Engineer: How does the starting antibody Fv sit on its target, a beta/gamma crystallin 'Greek key' domain-containing protein from Streptomyces?

Target: MKNLRKALAVAVAAAALCTTFATPAHAGRGSFAYRVDGWFEVFEIHDPEDGRCYNTLLGEAHGPANHTDRVAVLHRGTDCHDGAIVTFVEPGQWAPDHFGSVRFLVR

Starting design, numbered sequentially along each chain: VH: QVQLVQSGAEVKKPGASVKVSCKASGYTLTDLLLHWVRQAPGQGLEWMGNILINEYYINYAEKFKNRVTMTRDTSISTAYMELSRLRSDDTAVYYCARMRRGDKDYYWGQGTLVTVSS VL: DIVMTQSPLSLPVTPGEPASISCRSSQNLVDPFGDNFVEWYLQKPGQSPQLLIYKASNRVSGVPDRFSGSGSGTDFTLKISRVEAEDVGVYYCFQSLQSPKTFGQGTKVEIK

In silico complex, binder last:
Amino acid sequence: MKNLRKALAVAVAAAALCTTFATPAHAGRGSFAYRVDGWFEVFEIHDPEDGRCYNTLLGEAHGPANHTDRVAVLHRGTDCHDGAIVTFVEPGQWAPDHFGSVRFLVR
Amino acid sequence: QVQLVQSGAEVKKPGASVKVSCKASGYTLTDLLLHWVRQAPGQGLEWMGNILINEYYINYAEKFKNRVTMTRDTSISTAYMELSRLRSDDTAVYYCARMRRGDKDYYWGQGTLVTVSS
Amino acid sequence: DIVMTQSPLSLPVTPGEPASISCRSSQNLVDPFGDNFVEWYLQKPGQSPQLLIYKASNRVSGVPDRFSGSGSGTDFTLKISRVEAEDVGVYYCFQSLQSPKTFGQGTKVEIK
Repeated sequence: MKNLRKALAVAVAAAALCTTFATPAHAGRGSFAYRVDGWFEVFEIHDPEDGRCYNTLLGEAHGPANHTDRVAVLHRGTDCHDGAIVTFVEPGQWAPDHFGSVRFLVR
Repeated sequence: QVQLVQSGAEVKKPGASVKVSCKASGYTLTDLLLHWVRQAPGQGLEWMGNILINEYYINYAEKFKNRVTMTRDTSISTAYMELSRLRSDDTAVYYCARMRRGDKDYYWGQGTLVTVSS
Repeated sequence: DIVMTQSPLSLPVTPGEPASISCRSSQNLVDPFGDNFVEWYLQKPGQSPQLLIYKASNRVSGVPDRFSGSGSGTDFTLKISRVEAEDVGVYYCFQSLQSPKTFGQGTKVEIK
């Protein structure tokens, strides 16, 4: 029995498993990497869906490197609240900032 | 002290699937990043993917993406790697290795030999 | 994918002499903070791999100081100042910056 789900926003959102789900026409290419204090490795968001909010794993993150083709908008706290924008990170750039969520702008 | 104990060796035929387990003894399986790495006889190490146990975060190497599934059962502190549609060149020792927040080293399982022969 | 290329692939050594292993990556592995996401592993015969060096130059606790790592960006080196018999095995470099994580081919160090 397959726990995979096919859904534009829902499959991206939360399903522990992803179905074979064609990359939405409105998604970036590449990876967005960030650090979380106390962790040895960087964490990655691959091919981020435009406009979708991504909460950072395991708490507050810092030091993102944007290897996607989209502008990343860093937010303080979770859920990308409008009043909590920290900064914008252009494709190919990085920021020293701490953040709790990120969304990616449409090209 | 902290050990990962993997399931025993398996012999499989081409086309079958194998599910290797990796059990963390003495600890609750929380905030754990677990890697799966394999090594064919006489060959080098090959990363297959990783999974974060407490949150949805899974990366598969593209080579295995359509044949590998990484899962876990936190109630018994066990993670799994399942590889389907086995071929003879999938014969290898399969390792799990884990890291937790604050660790500066990985804890490696003992390895599981999977032999695929017709 | 980031390709890690080791040189040499076989390295016979005389005990007490230095050894040097090179690893080149197909892409820059330094992050904006100056950390290089390169690890060095030793796999002794019949054993699981063990981490020696992380972030290019940091020794794991308990690793003898005769092991040192250096390099930045795309070129990395592991050095053993005086090889001992217990140092035999296969050495792998590994990049942990980007999925898929990738190993070099391995360098077999053996006593000649």

Analyst: The heavy chain surrounds the target's loop from D37 to E41 and reaches L57 and L58. The light chain meets target R35, F40, V42, E44 and W94. All structures and outcomes here are computed, with effects judged by comparing modelled interfaces, and none is measured.

Engineer: What does a mutant with heavy Y57L, heavy R101W and light F37D do?

Analyst: It is predicted to bind far more weakly. Originally, heavy Y57 and R101 hydrogen-bond to the target backbone at E44 and D37, and light F37 covers target V42. The mutant cannot be placed reliably, so its contacts are unknown and no single change takes the blame.

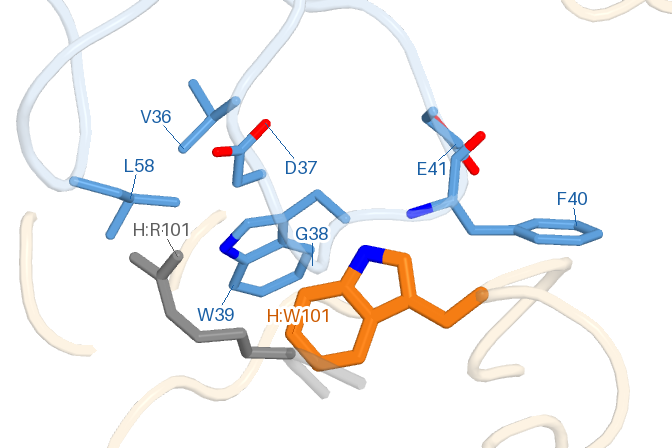
Heavy R101W near target D37, G38 and W39, overlaid on the earlier pose, with the old side chain gray, the new orange and the target blue. Dashes in these pictures mark polar contacts in a single prediction; the description keeps to bonds found in a majority of the models.

Engineer: And heavy Y106N, in CDR-H3?

Analyst: The predicted effect is negative. Tyrosine lies against target F40 and hydrogen-bonds to E41, while asparagine, probably too short, holds neither. Heavy R101 also loses target D37 and G38.

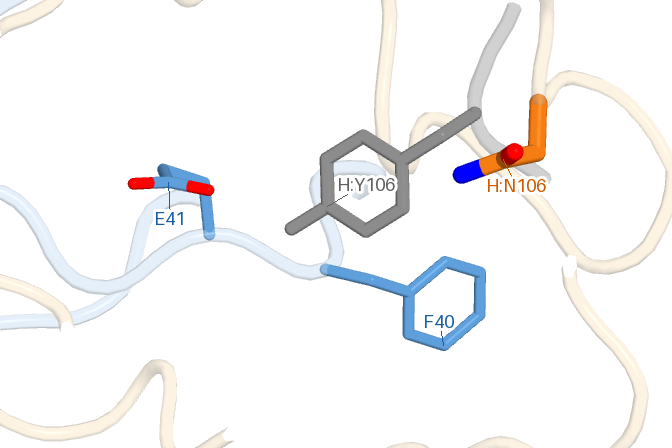
Heavy Y106N with target F40 and E41.

Engineer: What about heavy K104P, in the same loop?

Analyst: This mutant is predicted to bind more tightly and becomes the running best. Lysine only grazes target F40, whereas proline rests against it, plausibly offering the aromatic ring a rigid, nonpolar surface. Heavy Y106 gives up its F40 contact, and heavy N59 gains a hydrogen bond to target H46.

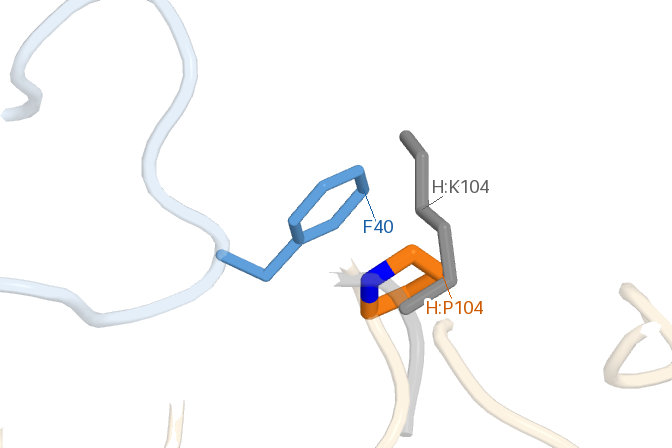
Heavy K104P with target F40.

Engineer: On that background, what do heavy E55Y, Y56E and P104I do?

Analyst: Predicted binding is about the same, so the running best stays. The new tyrosine keeps contact with target L57 and L58 but lacks glutamate's hydrogen bond to the L58 backbone. Heavy position 56 loses a faint touch on L57, and isoleucine leaves F40. Gains and losses could be cancelling.

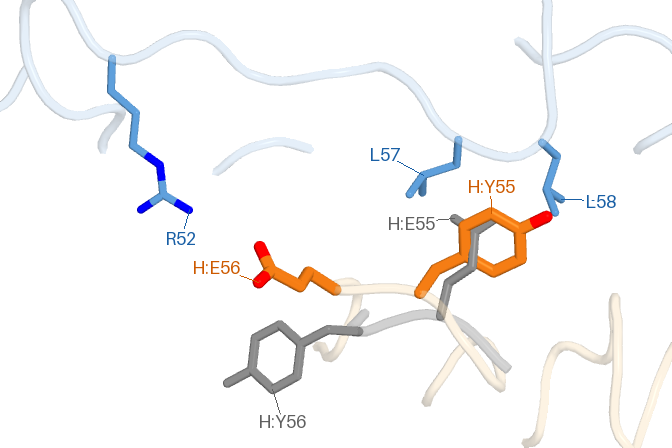
Heavy E55Y and Y56E near target R52, L57 and L58.

Engineer: How does light D31G, in CDR-L1, fare?

Analyst: Weaker binding is predicted. Glycine cannot replace aspartate's salt bridge to target R35, which probably explains it. A new bridge from light K101 to target E44 appears, while heavy N59 lets go of H46.

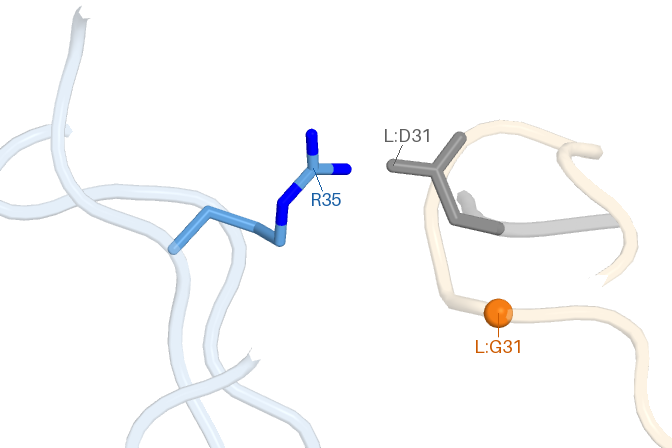
Light D31G with target R35.

Engineer: Suppose heavy H35Y and Y57K come with light D31A.

Analyst: The predicted effect is strongly negative. The replaced residues respectively brush target E41, cover F43 and L57, and pair with R35. The mutant's placement is too uncertain to read new contacts or divide the blame.

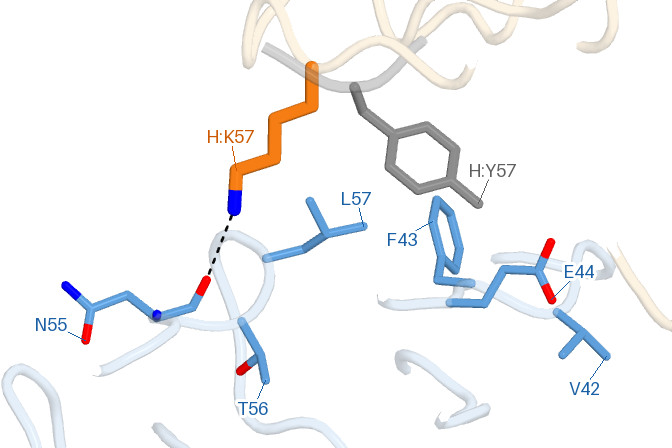
Heavy Y57K near target F43, E44 and L57.

Engineer: What happens with light L97P, in CDR-L3?

Analyst: It is predicted to bind more weakly. Leucine skims target V42 and E44, and proline skims A33 and V42, which explains little. Proline may reshape the loop and shift the fit: heavy N59 loses target H46, and heavy E62 approaches the like-charged target D47.

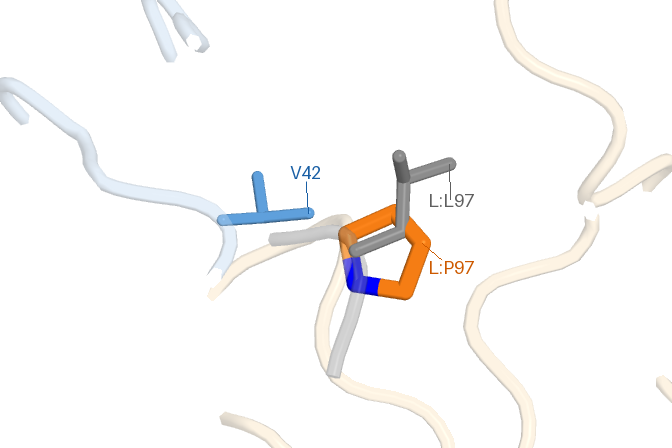
Light L97P near target V42, with the old binder overlaid on the new pose.

Engineer: And heavy D31M, in CDR-H1?

Analyst: The predicted effect is positive, making this the running best. Aspartate hardly reaches target W39, while methionine settles against both W39 and L58. A flexible, nonpolar side chain seems to suit this hydrophobic patch, even though heavy N59 loses its bond to H46.

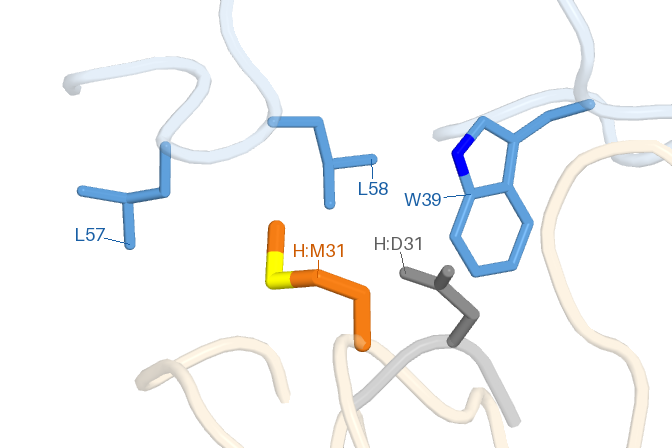
Heavy D31M with target W39, L57 and L58.

Engineer: What about heavy L52M, M99R and G102D together?

Analyst: Tighter binding is predicted, and all three carry forward into the running best. Heavy position 52 moves from target L58 to W39, F43 and L57. At heavy 99, methionine lies against W39 and F40; arginine trades W39 for a salt bridge to E41 and a hydrogen bond to the F40 backbone. Heavy D102 keeps glycine's backbone bond to G38, and heavy N59 gains bonds to E44 and H46. Better packing and charge pairing are both plausible, but no change is isolated.

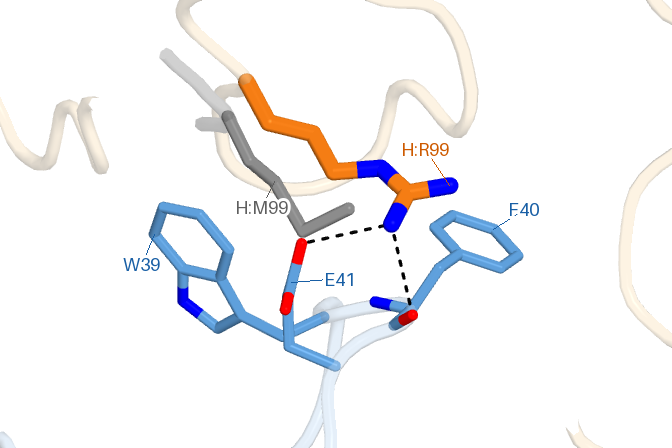
Heavy M99R with target W39, F40 and E41.

Engineer: How does heavy M31V do with light D31E and Q98R?

Analyst: That mutant is predicted to bind more weakly. Valine contacts target W39 and L58, glutamate retains the R35 bridge, and arginine trades a marginal E44 contact for H67. These look harmless, but heavy R99 loses its F40 backbone bond and its packing against F40 and E41. That may be the cost, though the change responsible is unclear.

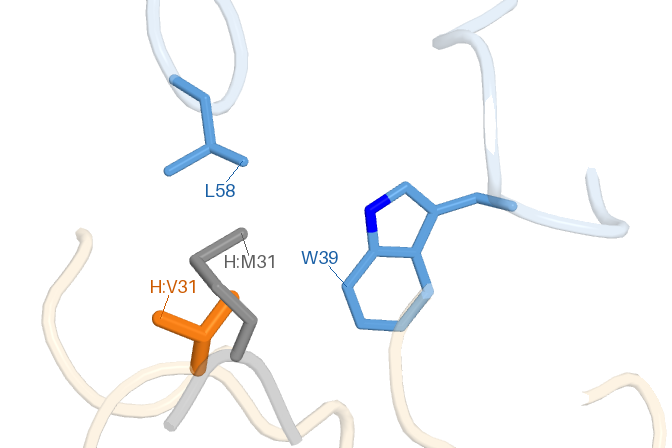
Heavy M31V with target W39 and L58.

Engineer: And heavy L32M, in CDR-H1?

Analyst: Predicted binding is essentially unchanged, so leucine stays. Both side chains merely brush target W39.

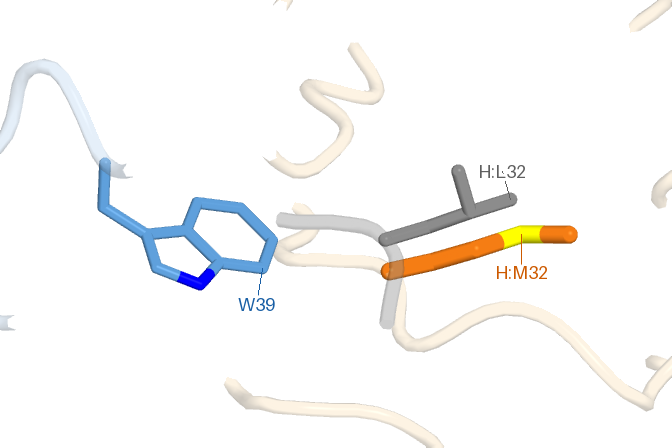
Heavy L32M with target W39.

Engineer: What does heavy R101D do in CDR-H3?

Analyst: Its predicted effect is negative. In the running best, arginine bonds to the target's D37 backbone, lies along G38 and W39, and forms a salt bridge with E60. Aspartate keeps only W39, and is probably too short and unsuitably charged for these acidic surroundings.

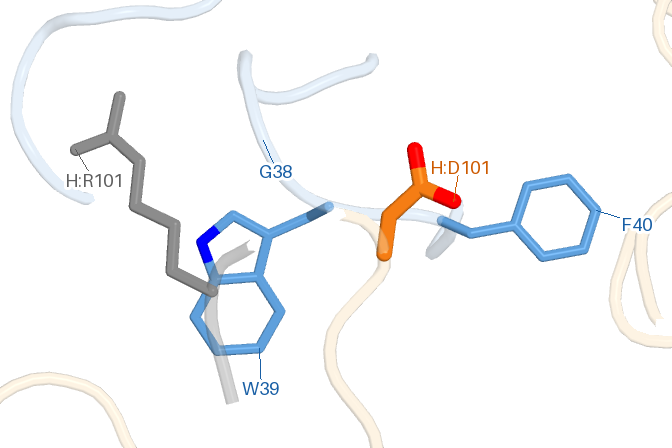
Heavy R101D near target G38, W39 and F40, with the old binder overlaid on the new pose.

Engineer: What about light S99T, in CDR-L3?

Analyst: The predicted effect is neutral, and serine stays. Threonine preserves the backbone and side-chain hydrogen bonds to target E44, presumably because it also has a hydroxyl. Its added contact with H46 brings no evident benefit.

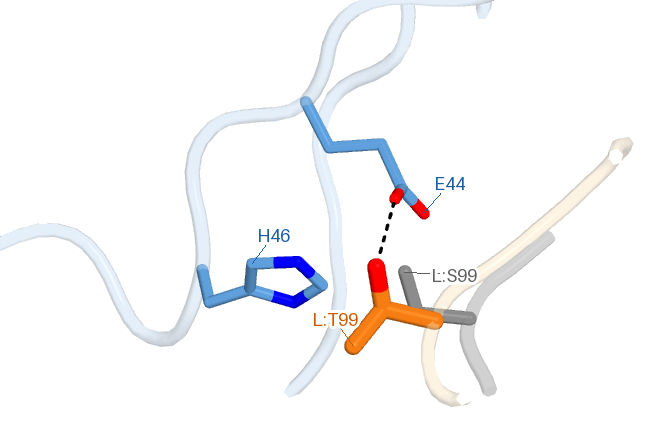
Light S99T with target E44 and H46.

Engineer: And heavy R100A, in CDR-H3?

Analyst: Little difference in binding is predicted, so the running best holds. Arginine and alanine both only graze target W39, suggesting this side chain contributes little.

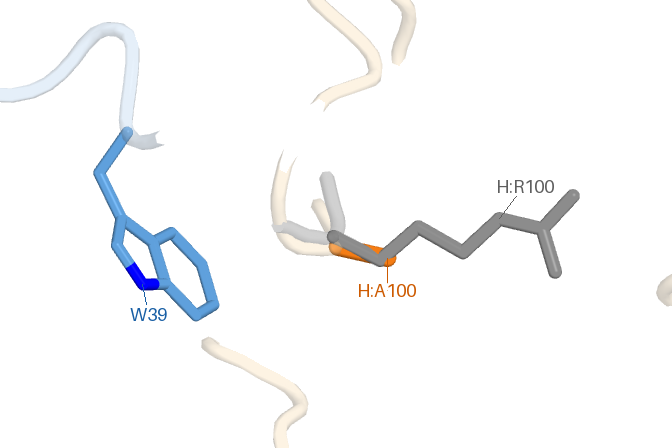
Heavy R100A with target W39.

Engineer: How does heavy P104R fare?

Analyst: It is predicted to bind far more weakly. Proline's contact with target F40 disappears, and arginine finds no lasting partner. Heavy L33 and M52 also lose W39, and heavy E55 loses L57. The earlier mutant containing isoleucine lost the F40 contact without a net penalty, so the wider shift may matter more.

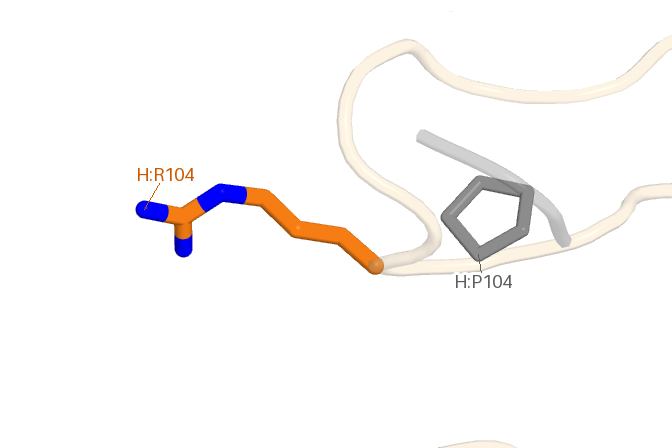
Heavy P104R, with the old binder overlaid on the new pose and no target residue near enough to draw.

Engineer: Which design is best overall?

Analyst: The one with heavy D31M, L52M, M99R, G102D and K104P and the original light chain. It is predicted to bind far more tightly than the start, with a confidently modelled interface.

Final design: VH: QVQLVQSGAEVKKPGASVKVSCKASGYTLTMLLLHWVRQAPGQGLEWMGNIMINEYYINYAEKFKNRVTMTRDTSISTAYMELSRLRSDDTAVYYCARRRRDDPDYYWGQGTLVTVSS VL: DIVMTQSPLSLPVTPGEPASISCRSSQNLVDPFGDNFVEWYLQKPGQSPQLLIYKASNRVSGVPDRFSGSGSGTDFTLKISRVEAEDVGVYYCFQSLQSPKTFGQGTKVEIK

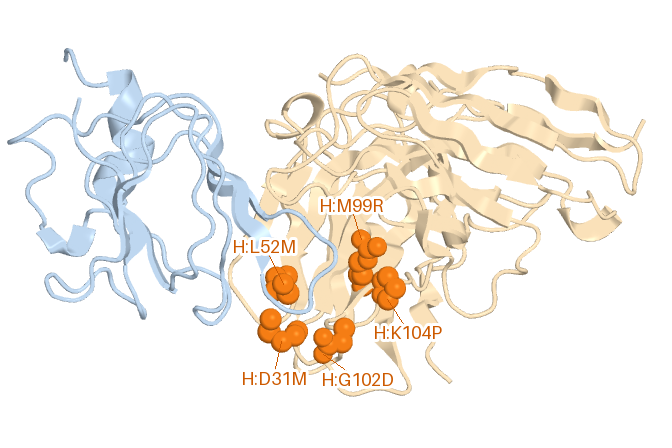
The final complex, target pale blue and binder pale orange, with side chains that differ from the start as orange spheres.

Engineer: What does this target want from a binder?

Analyst: The predictions favor nonpolar cover for target W39, F40, F43, L57 and L58: methionine at heavy 31, proline at heavy 104 and, with support only from a combined mutant, methionine at heavy 52. They favor complementary charges too, with heavy R101 facing target E60, light D31 facing R35 and, from that same combined mutant, heavy R99 facing E41. Tyrosine is preferred to asparagine at heavy 106, and either serine or threonine at light 99 can bond to target E44.

They disfavor removing the acid at light 31, aspartate at heavy 101, arginine at heavy 104 and proline at light 97. Heavy Y57 is prudent to keep, although it is only replaced alongside other changes. The substitutions at heavy 32 and 100, on the fringe of the interface, make little predicted difference.